Q: The target is an RNA-binding protein from Bacteroidota, or possibly one domain of it.

Target sequence: MLNFIRVRRSNEQDIGEVLKDFFKAFKIDGKVNEIRIKEVWEEVMGKTMARYTSDVRLHNGQLKVFINSAPLKHELTYNKDVIIQRINEAFGEEIVNKLIIH

Starting minibinder: SNEAPATPAEIKAARKEAKELIKETKKPFKKLMKSEKEKIKKEARKLYKSFKKEAKANLKLMKKDPSAVEKAFDKIEELVAMNKLRLMRLASQ

Structure prediction before any mutation:
């Protein structure tokens, strides 16, 4: 039992590193980050903001959000730095450096 | 749809969901109204008073006008989103 668990754990770590490199080579990391950033957007901003958000796109550190409310769009402009900080904290790394509001 | 009046059951469900959104939004307001920083406390109280007034008006509209239930609910959602942003900014000060 113990030896089987130890061997299994070692192989899983090696396979995980190979799969990680494979995903990066096929740009799968970008797709995963884009899915995660949509989930993080809702987590940070709340469900009500997410309902007014028609799309969330992440490219080269630029987070672009499409907002279906002029009052919310206006209010968002006063919060850009705080939003970027909170999103990076929730994501666990500095993935966003600019917020663009459409 | 906006064209069809809400049934009594739909009105009850919409008001219940709206009240839950309002209840969750009140929590960060109350936290900031206990801030040791007088400027933050004063501004949080001002925003809370306005939020409660607008939220109450839209809850009442759902009962008063079954055809306005969707619009009133949408307004409450927008108010919640707006005030979450304002509270986020205030808390960062």
């Amino acid at each position: 039992m113990l030896n089987f668990i130890r061997v299994r754990r070692s192989n899983e770590q090696d396979i995980g590193e190979v799969l990680k490199d494979f995903f990066k080579a096929f740009k799968i990391d970008g797709k995963v980050n884009e899915i995660r950033i949509k989930e993080v957007w809702e987590e940070v901003m709340g469900k009500t903001m997410a309902r007014y958000t028609s799309d969330v796109r992440l490219h080269n550190g630029q987070l672009k959000v499409f907002i279906n409310s002029a009052p919310l769009k206006h209010e968002l402009t006063y919060n850009k730095d705080v939003i970027i900080q909170r999103i990076n904290e929730a994501f666990g790394e500095e993935i966003v450096n600019k917020l663009i509001i459409h | 749809s906006n064209e069809a009046p809400a049934t009594p059951a739909e009105i009850k469900a919409a008001r219940k969901e709206a009240k839950e959104l309002i209840k969750e939004t009140k929590k960060p307001f109350k936290k900031l109204m206990k801030s040791e920083k007088e400027k933050i406390k004063k501004e949080a109280r001002k925003l809370y008073k306005s939020f409660k007034k607008e939220a109450k008006a839209n809850l009442k509209l759902m009962k008063k006008d079954p055809s306005a239930v969707e619009k009133a609910f949408d307004k409450i959602e927008e108010l919640v989103a707006m005030n979450k942003l304002r509270l986020m900014r205030l808390a960062s000060q």

A: Every structure and every effect on binding here is a computed prediction, not a measurement.

Q: D74, on binder helix 3, has a backbone hydrogen bond to target Y52. What does D74L do to binding?

A: It leaves predicted binding about unchanged, so D74 stays. Leucine keeps that bond, which needs no particular side chain, and rests against target R51 without evident benefit.

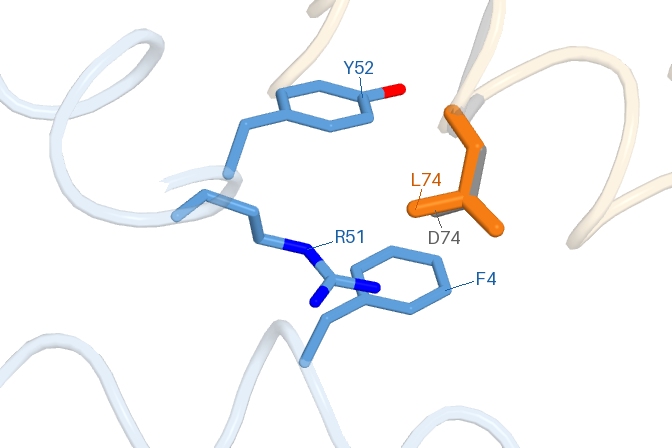
D74L beside target F4, R51 and Y52, with the old side chain gray, the new one orange and target residues blue. Throughout, dashed lines are the polar contacts of just the one model drawn; the text follows the consensus of the predictions, so the two can differ.

Q: Binder K84 lies against target M45. Which binds more strongly, K84L or the working design?

A: The working design, by a wide predicted margin. The variant cannot be placed reliably on the target. Perhaps lysine's length or charged tip matters in this design.

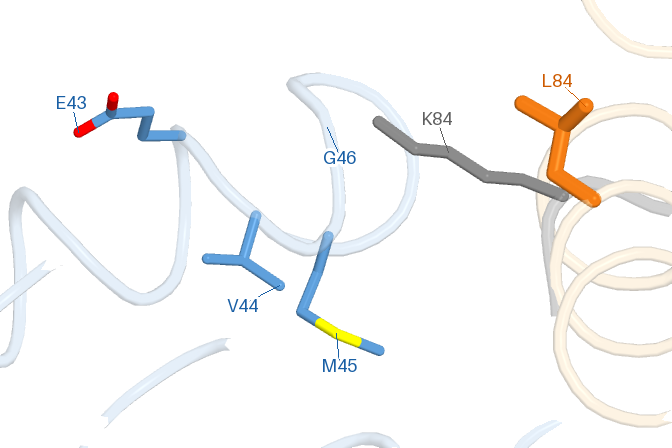
K84L overlaid on the earlier pose, near target E43, V44, M45 and G46.

Q: Binder M88 touches target V82. Is M88I a gain, a loss or neutral?

A: A large predicted loss, leaving no dependable binding arrangement. Isoleucine branches close to the backbone and may fit poorly where flexible methionine can adapt.

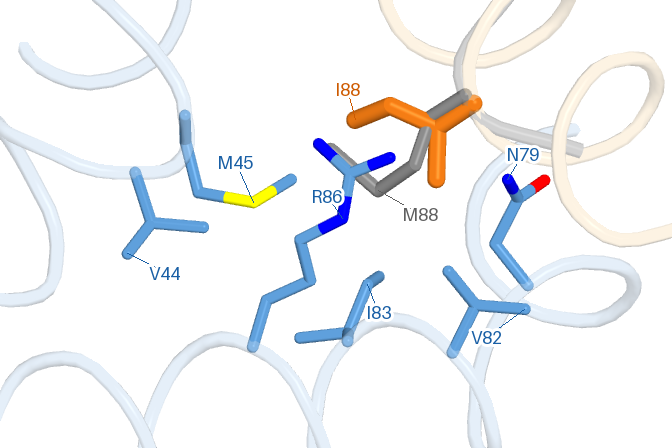
M88I overlaid on the earlier pose, near target V82, I83 and R86.

Q: Binder A81 nestles among target T48, M49 and L72. Is A81H a better binder than the working design?

A: No, it is predicted to be far poorer, and its placement is uncertain. A snug site suited to a methyl group probably has no room for a polar ring.

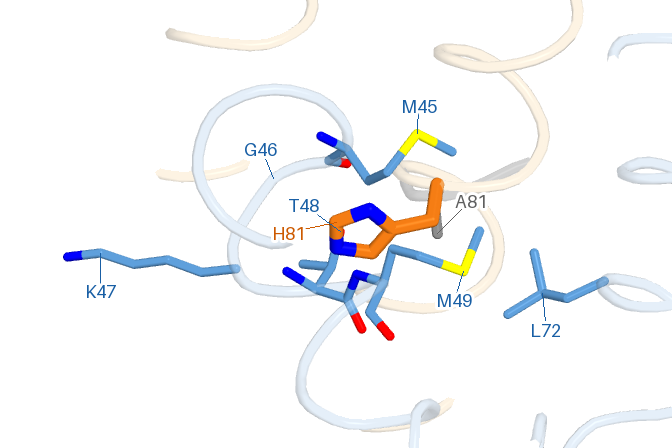
A81H overlaid on the earlier pose, among target T48, M49 and L72.

Q: Back to binder M88, beside target V82. What is the effect of M88W?

A: Neutral, by prediction, so methionine stays. Tryptophan reaches target V44, M45 and R86, while binder A81 and L85 lose target M49. These changes may cancel, and bulk alone seems not to explain isoleucine's failure.

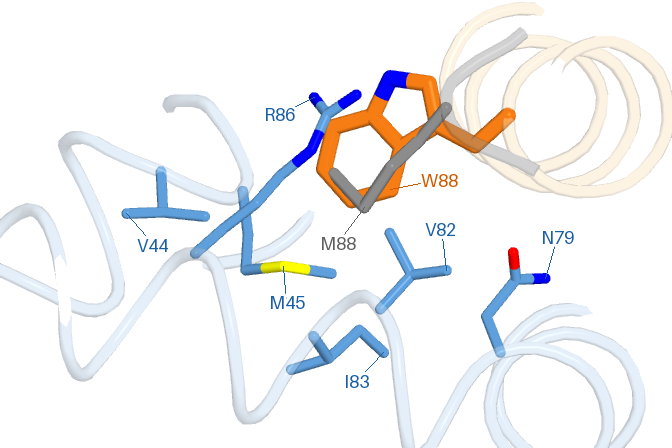
M88W with target V44, M45, V82 and R86.

Q: Binder E77 contacts target T48 and forms a salt bridge with target R51. Will the target be bound less tightly after E77L?

A: Yes, weaker binding is expected. Leucine touches target R51 and Y52 but cannot pair with arginine's positive charge, which likely accounts for the drop.

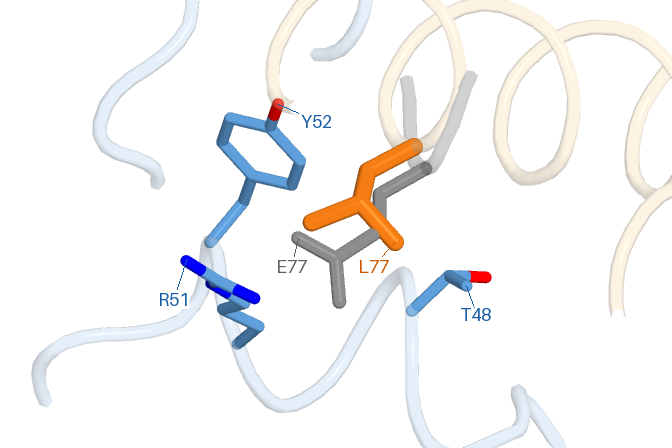
E77L with target T48, R51 and Y52.

Q: What does K84W do to binding, replacing the binder lysine that meets target M45?

A: It severely impairs predicted binding. No trustworthy complex emerges, so it is only an inference that the rigid, uncharged ring suits this spot poorly.

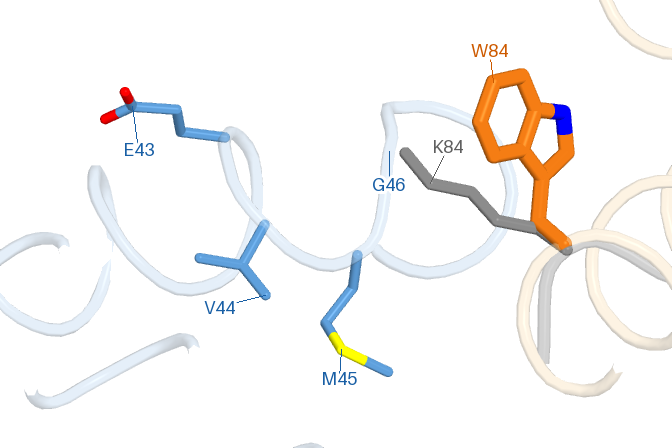
K84W with target E43, V44, M45 and G46.

Q: K84I changes that same neighbor of target M45. How does it rank against the working design?

A: The working design, still the starting sequence, is predicted to bind far more strongly. Like leucine and tryptophan, isoleucine yields no settled placement, suggesting that hydrophobicity cannot replace lysine in this sequence.

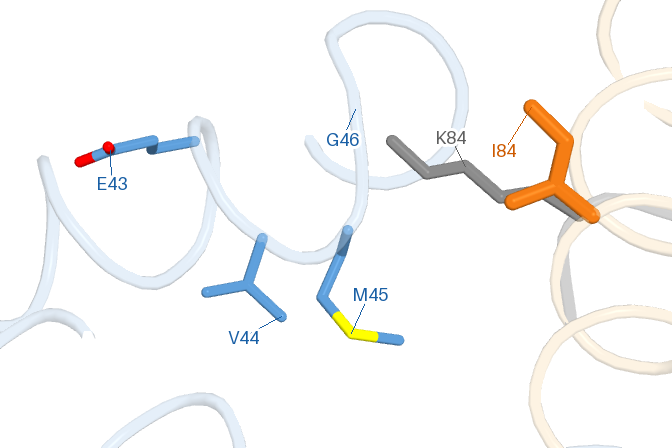
K84I overlaid on the earlier pose, near target E43 through G46.

Q: And K84R, again at the contact with target M45: gain, loss or neutral?

A: A predicted gain, and K84R enters the working design. Arginine hydrogen bonds to the backbone of target M45 and lies against G46. Binder L85 also trades packing against target N79 for I83. A target helix ends at M45, and its exposed carbonyls plausibly welcome arginine's positive, hydrogen-donating tip.

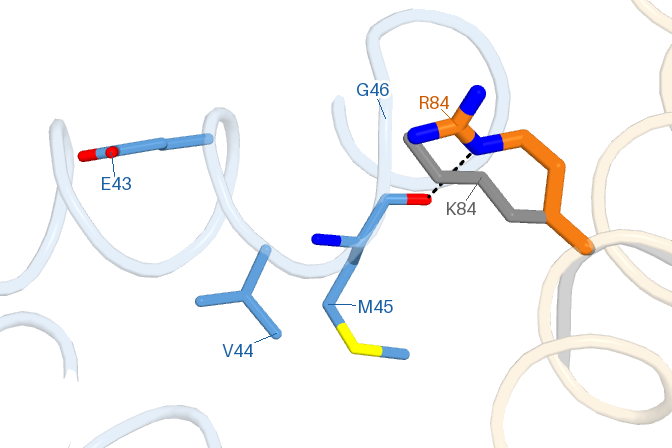
K84R with target E43, V44, M45 and G46.

Q: Binder E78 rests on target Y52 and hydrogen bonds to target S69. Does E78A make a better binder?

A: No, a much poorer one in the prediction. Alanine only grazes target Y52 and L72, and the binder shifts position. Losing both reach and the hydrogen bond probably removes a support.

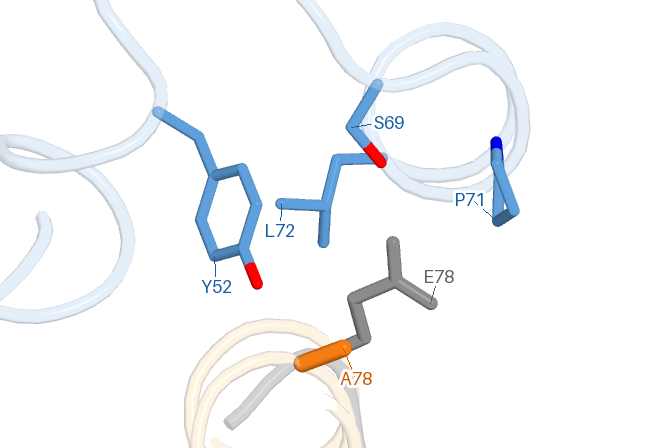
E78A with target Y52, S69, P71 and L72.

Q: Binder S92 just brushes target V82. What is the effect of S92N?

A: Negative, as computed. Asparagine meets target V82 more fully, and binder L85 regains target N79. However, L85 loses target I83 and binder M88 loses target R86, which may outweigh those additions.

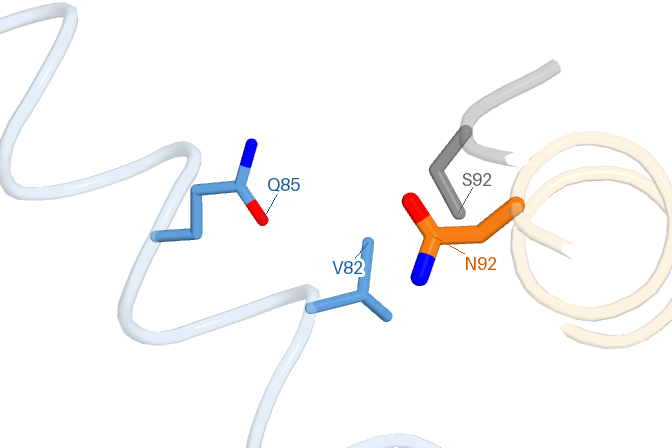
S92N with target V82 and Q85.

Q: Binder R89 now only skims target Y78 and N79. Will R89V loosen binding?

A: No, it is predicted to tighten it, so R89V is carried forward with K84R. Valine sits against target N79. Binder E78, A81 and S92 gain contacts with target P71, T48 and V82 respectively, though binder L85 and M88 lose some. A compact side chain may let the helix seat better than a long, scarcely engaged one.

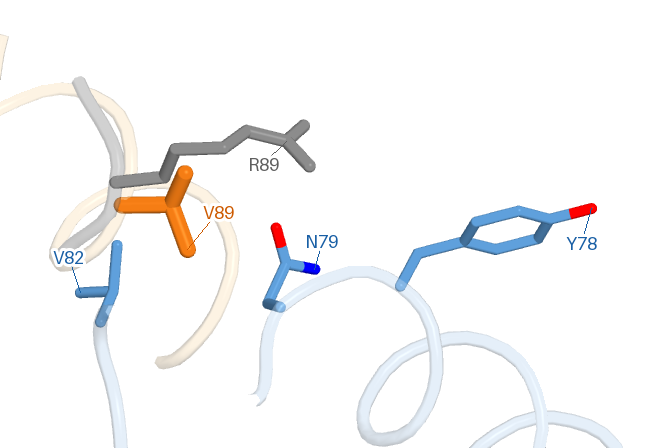
R89V with target Y78, N79 and V82.

Q: Binder L85 presses against target E75, L76 and I83. Is L85A a gain, a loss or neutral?

A: Neutral in the prediction, and leucine stays. Alanine makes only glancing contact with target M45 and E75. Binder E77 gains a hydrogen bond to target Y52 while other contacts disappear, so the contacts do not readily explain this tolerance.

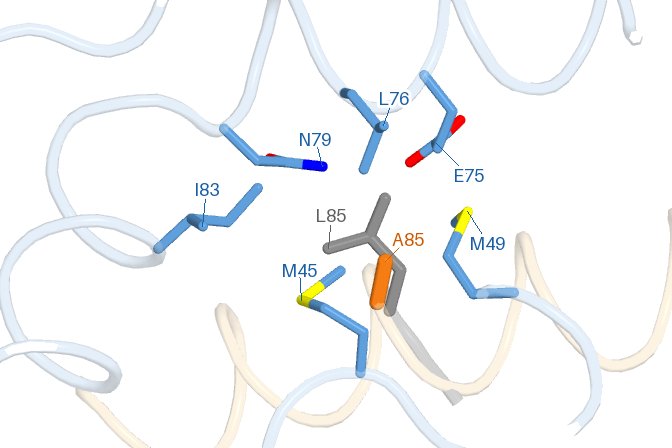
L85A with target M45, E75, L76 and I83.

Q: Binder D74 still has its backbone bond to target Y52. Which binds more strongly, D74T or the working design?

A: The variant is predicted to be stronger, so D74T joins the working design. Threonine lies against target Y52, binder E77 hydrogen bonds to that tyrosine, and binder E17 on helix 1 forms a salt bridge with target R51. Binder E78 lets go of Y52, and some contacts with target T48 are lost. Since leucine brought no benefit earlier, threonine's compact shape may matter more than removing the charge.

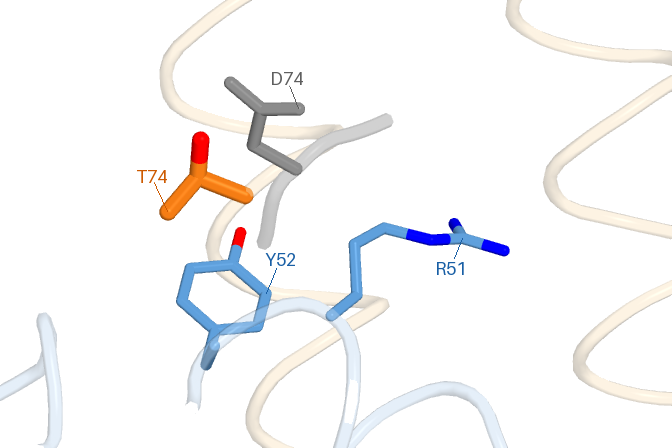
D74T with target R51 and Y52.

Q: Binder R84 now hydrogen bonds to the backbone of target E43, V44 and M45, and touches G46. How would you label R84L?

A: Neutral for predicted binding, so arginine is retained. Leucine has no consistent target contact, while binder M82 picks up target P71 and L72. Leucine here was very damaging in the starting design, so R89V and D74T may have made the interface less dependent on this position.

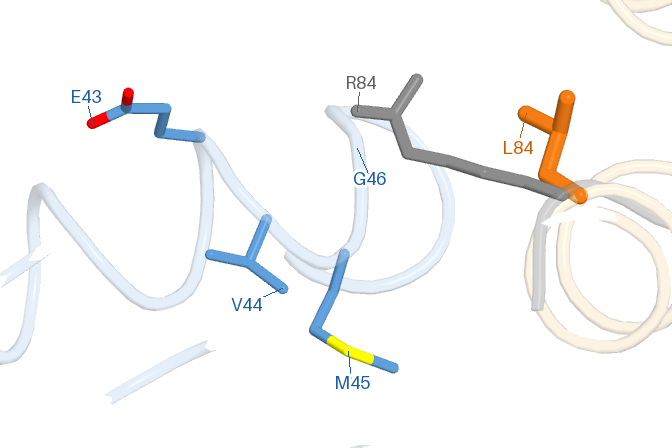
R84L with target E43, V44, M45 and G46.

Q: Binder M82 leans on target E75. Is the M82Y variant a better binder?

A: No, it is expected to be far poorer, with no reliable fit to the target. The stiff aromatic ring may crowd the target helix around P71, L72 and E75.

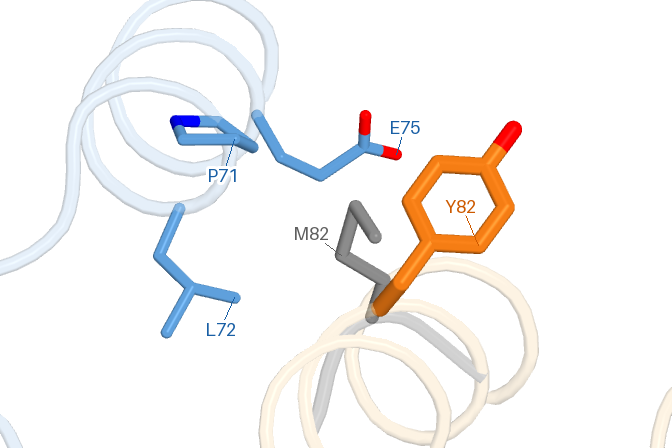
M82Y with target P71, L72 and E75.

Q: Binder E78 hydrogen bonds to target S69 and now touches P71 and L72. What is the effect of E78M?

A: Neutral, as modelled, and glutamate stays. Methionine contacts target Y52, S69 and L72, while binder E24 gains hydrogen bonds to the backbone of target K47 and T48. Taken with E78A, this suggests that reach matters more here than charge.

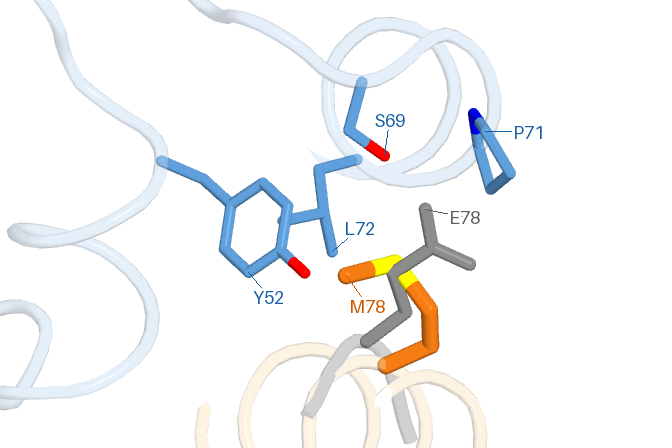
E78M with target Y52, S69, P71 and L72.

Q: L21, on binder helix 1, lightly brushes target T48 and R51. Will the target be held less tightly after L21E?

A: No, about equally tightly by prediction, so the edit is not kept. Glutamate hydrogen bonds to target T48 and pairs with R51, but binder E17 loses its own bridge to that arginine. One salt bridge seems simply to replace another.

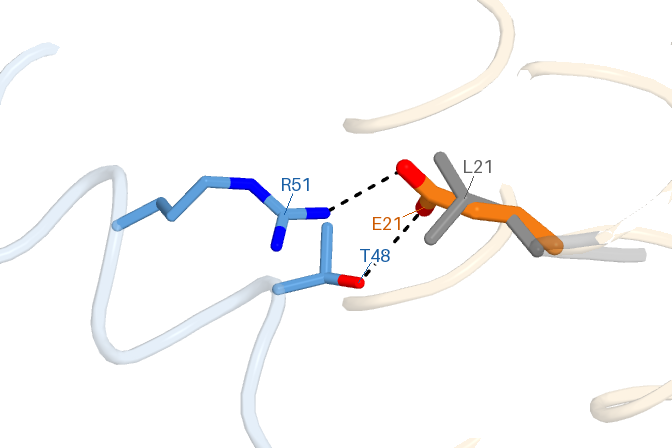
L21E with target T48 and R51.

Q: Binder L85 sits among target M45, E75, L76 and I83. What does L85K do to binding?

A: It sharply impairs predicted binding, and no convincing complex results. Because alanine was tolerated, the likely problem is burying a charge in a mostly hydrophobic patch.

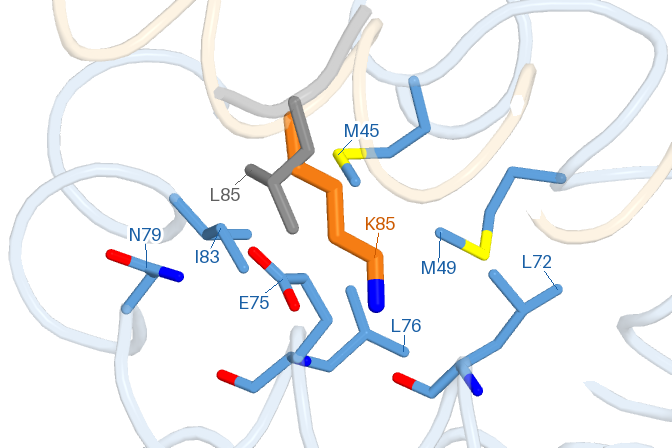
L85K overlaid on the earlier pose, among target M45, E75, L76 and I83.

Q: Which design is best overall?

A: The one carrying D74T/K84R/R89V. It is predicted to bind far better than the start, with a confidently modelled interface.

Final sequence: SNEAPATPAEIKAARKEAKELIKETKKPFKKLMKSEKEKIKKEARKLYKSFKKEAKANLKLMKKDPSAVEKAFTKIEELVAMNRLRLMVLASQ

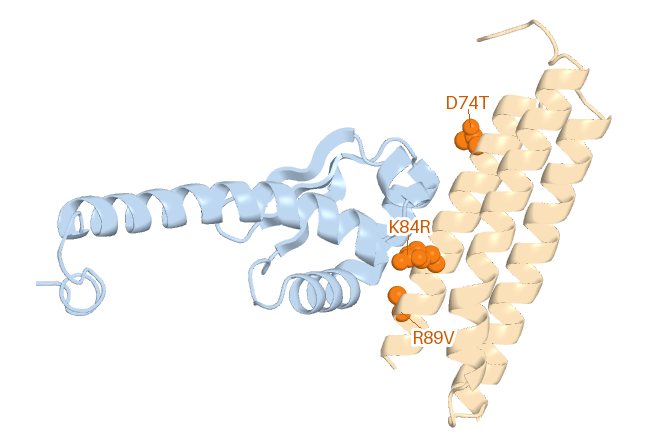
The final complex, with the target pale blue, the binder pale orange and the D74T/K84R/R89V side chains as orange spheres.

Q: What does this target want from a binder?

A: The predictions favor one main helix with a hydrophobic center and polar contacts around it. At the center, they favor tiny A81 against target T48, M49 and L72, an uncharged residue at binder position 85, and methionine at 82 and 88, with tryptophan tolerated at 88.

Around that center, binder E77 and E17 pair with target R51, and binder R86, never varied, pairs with target E75. Binder position 78 appears to need reach, from glutamate or methionine, while compact T74 and V89 suit target Y52 and N79 respectively. Arginine is favored at binder position 84, facing the end of a target helix, though it matters less in the final design.

The predictions argue against rings at binder positions 81 and 82, lysine at 85, isoleucine at 88, alanine at 78, leucine at 77 and asparagine at 92, and against hydrophobic replacements at 84 in the starting sequence.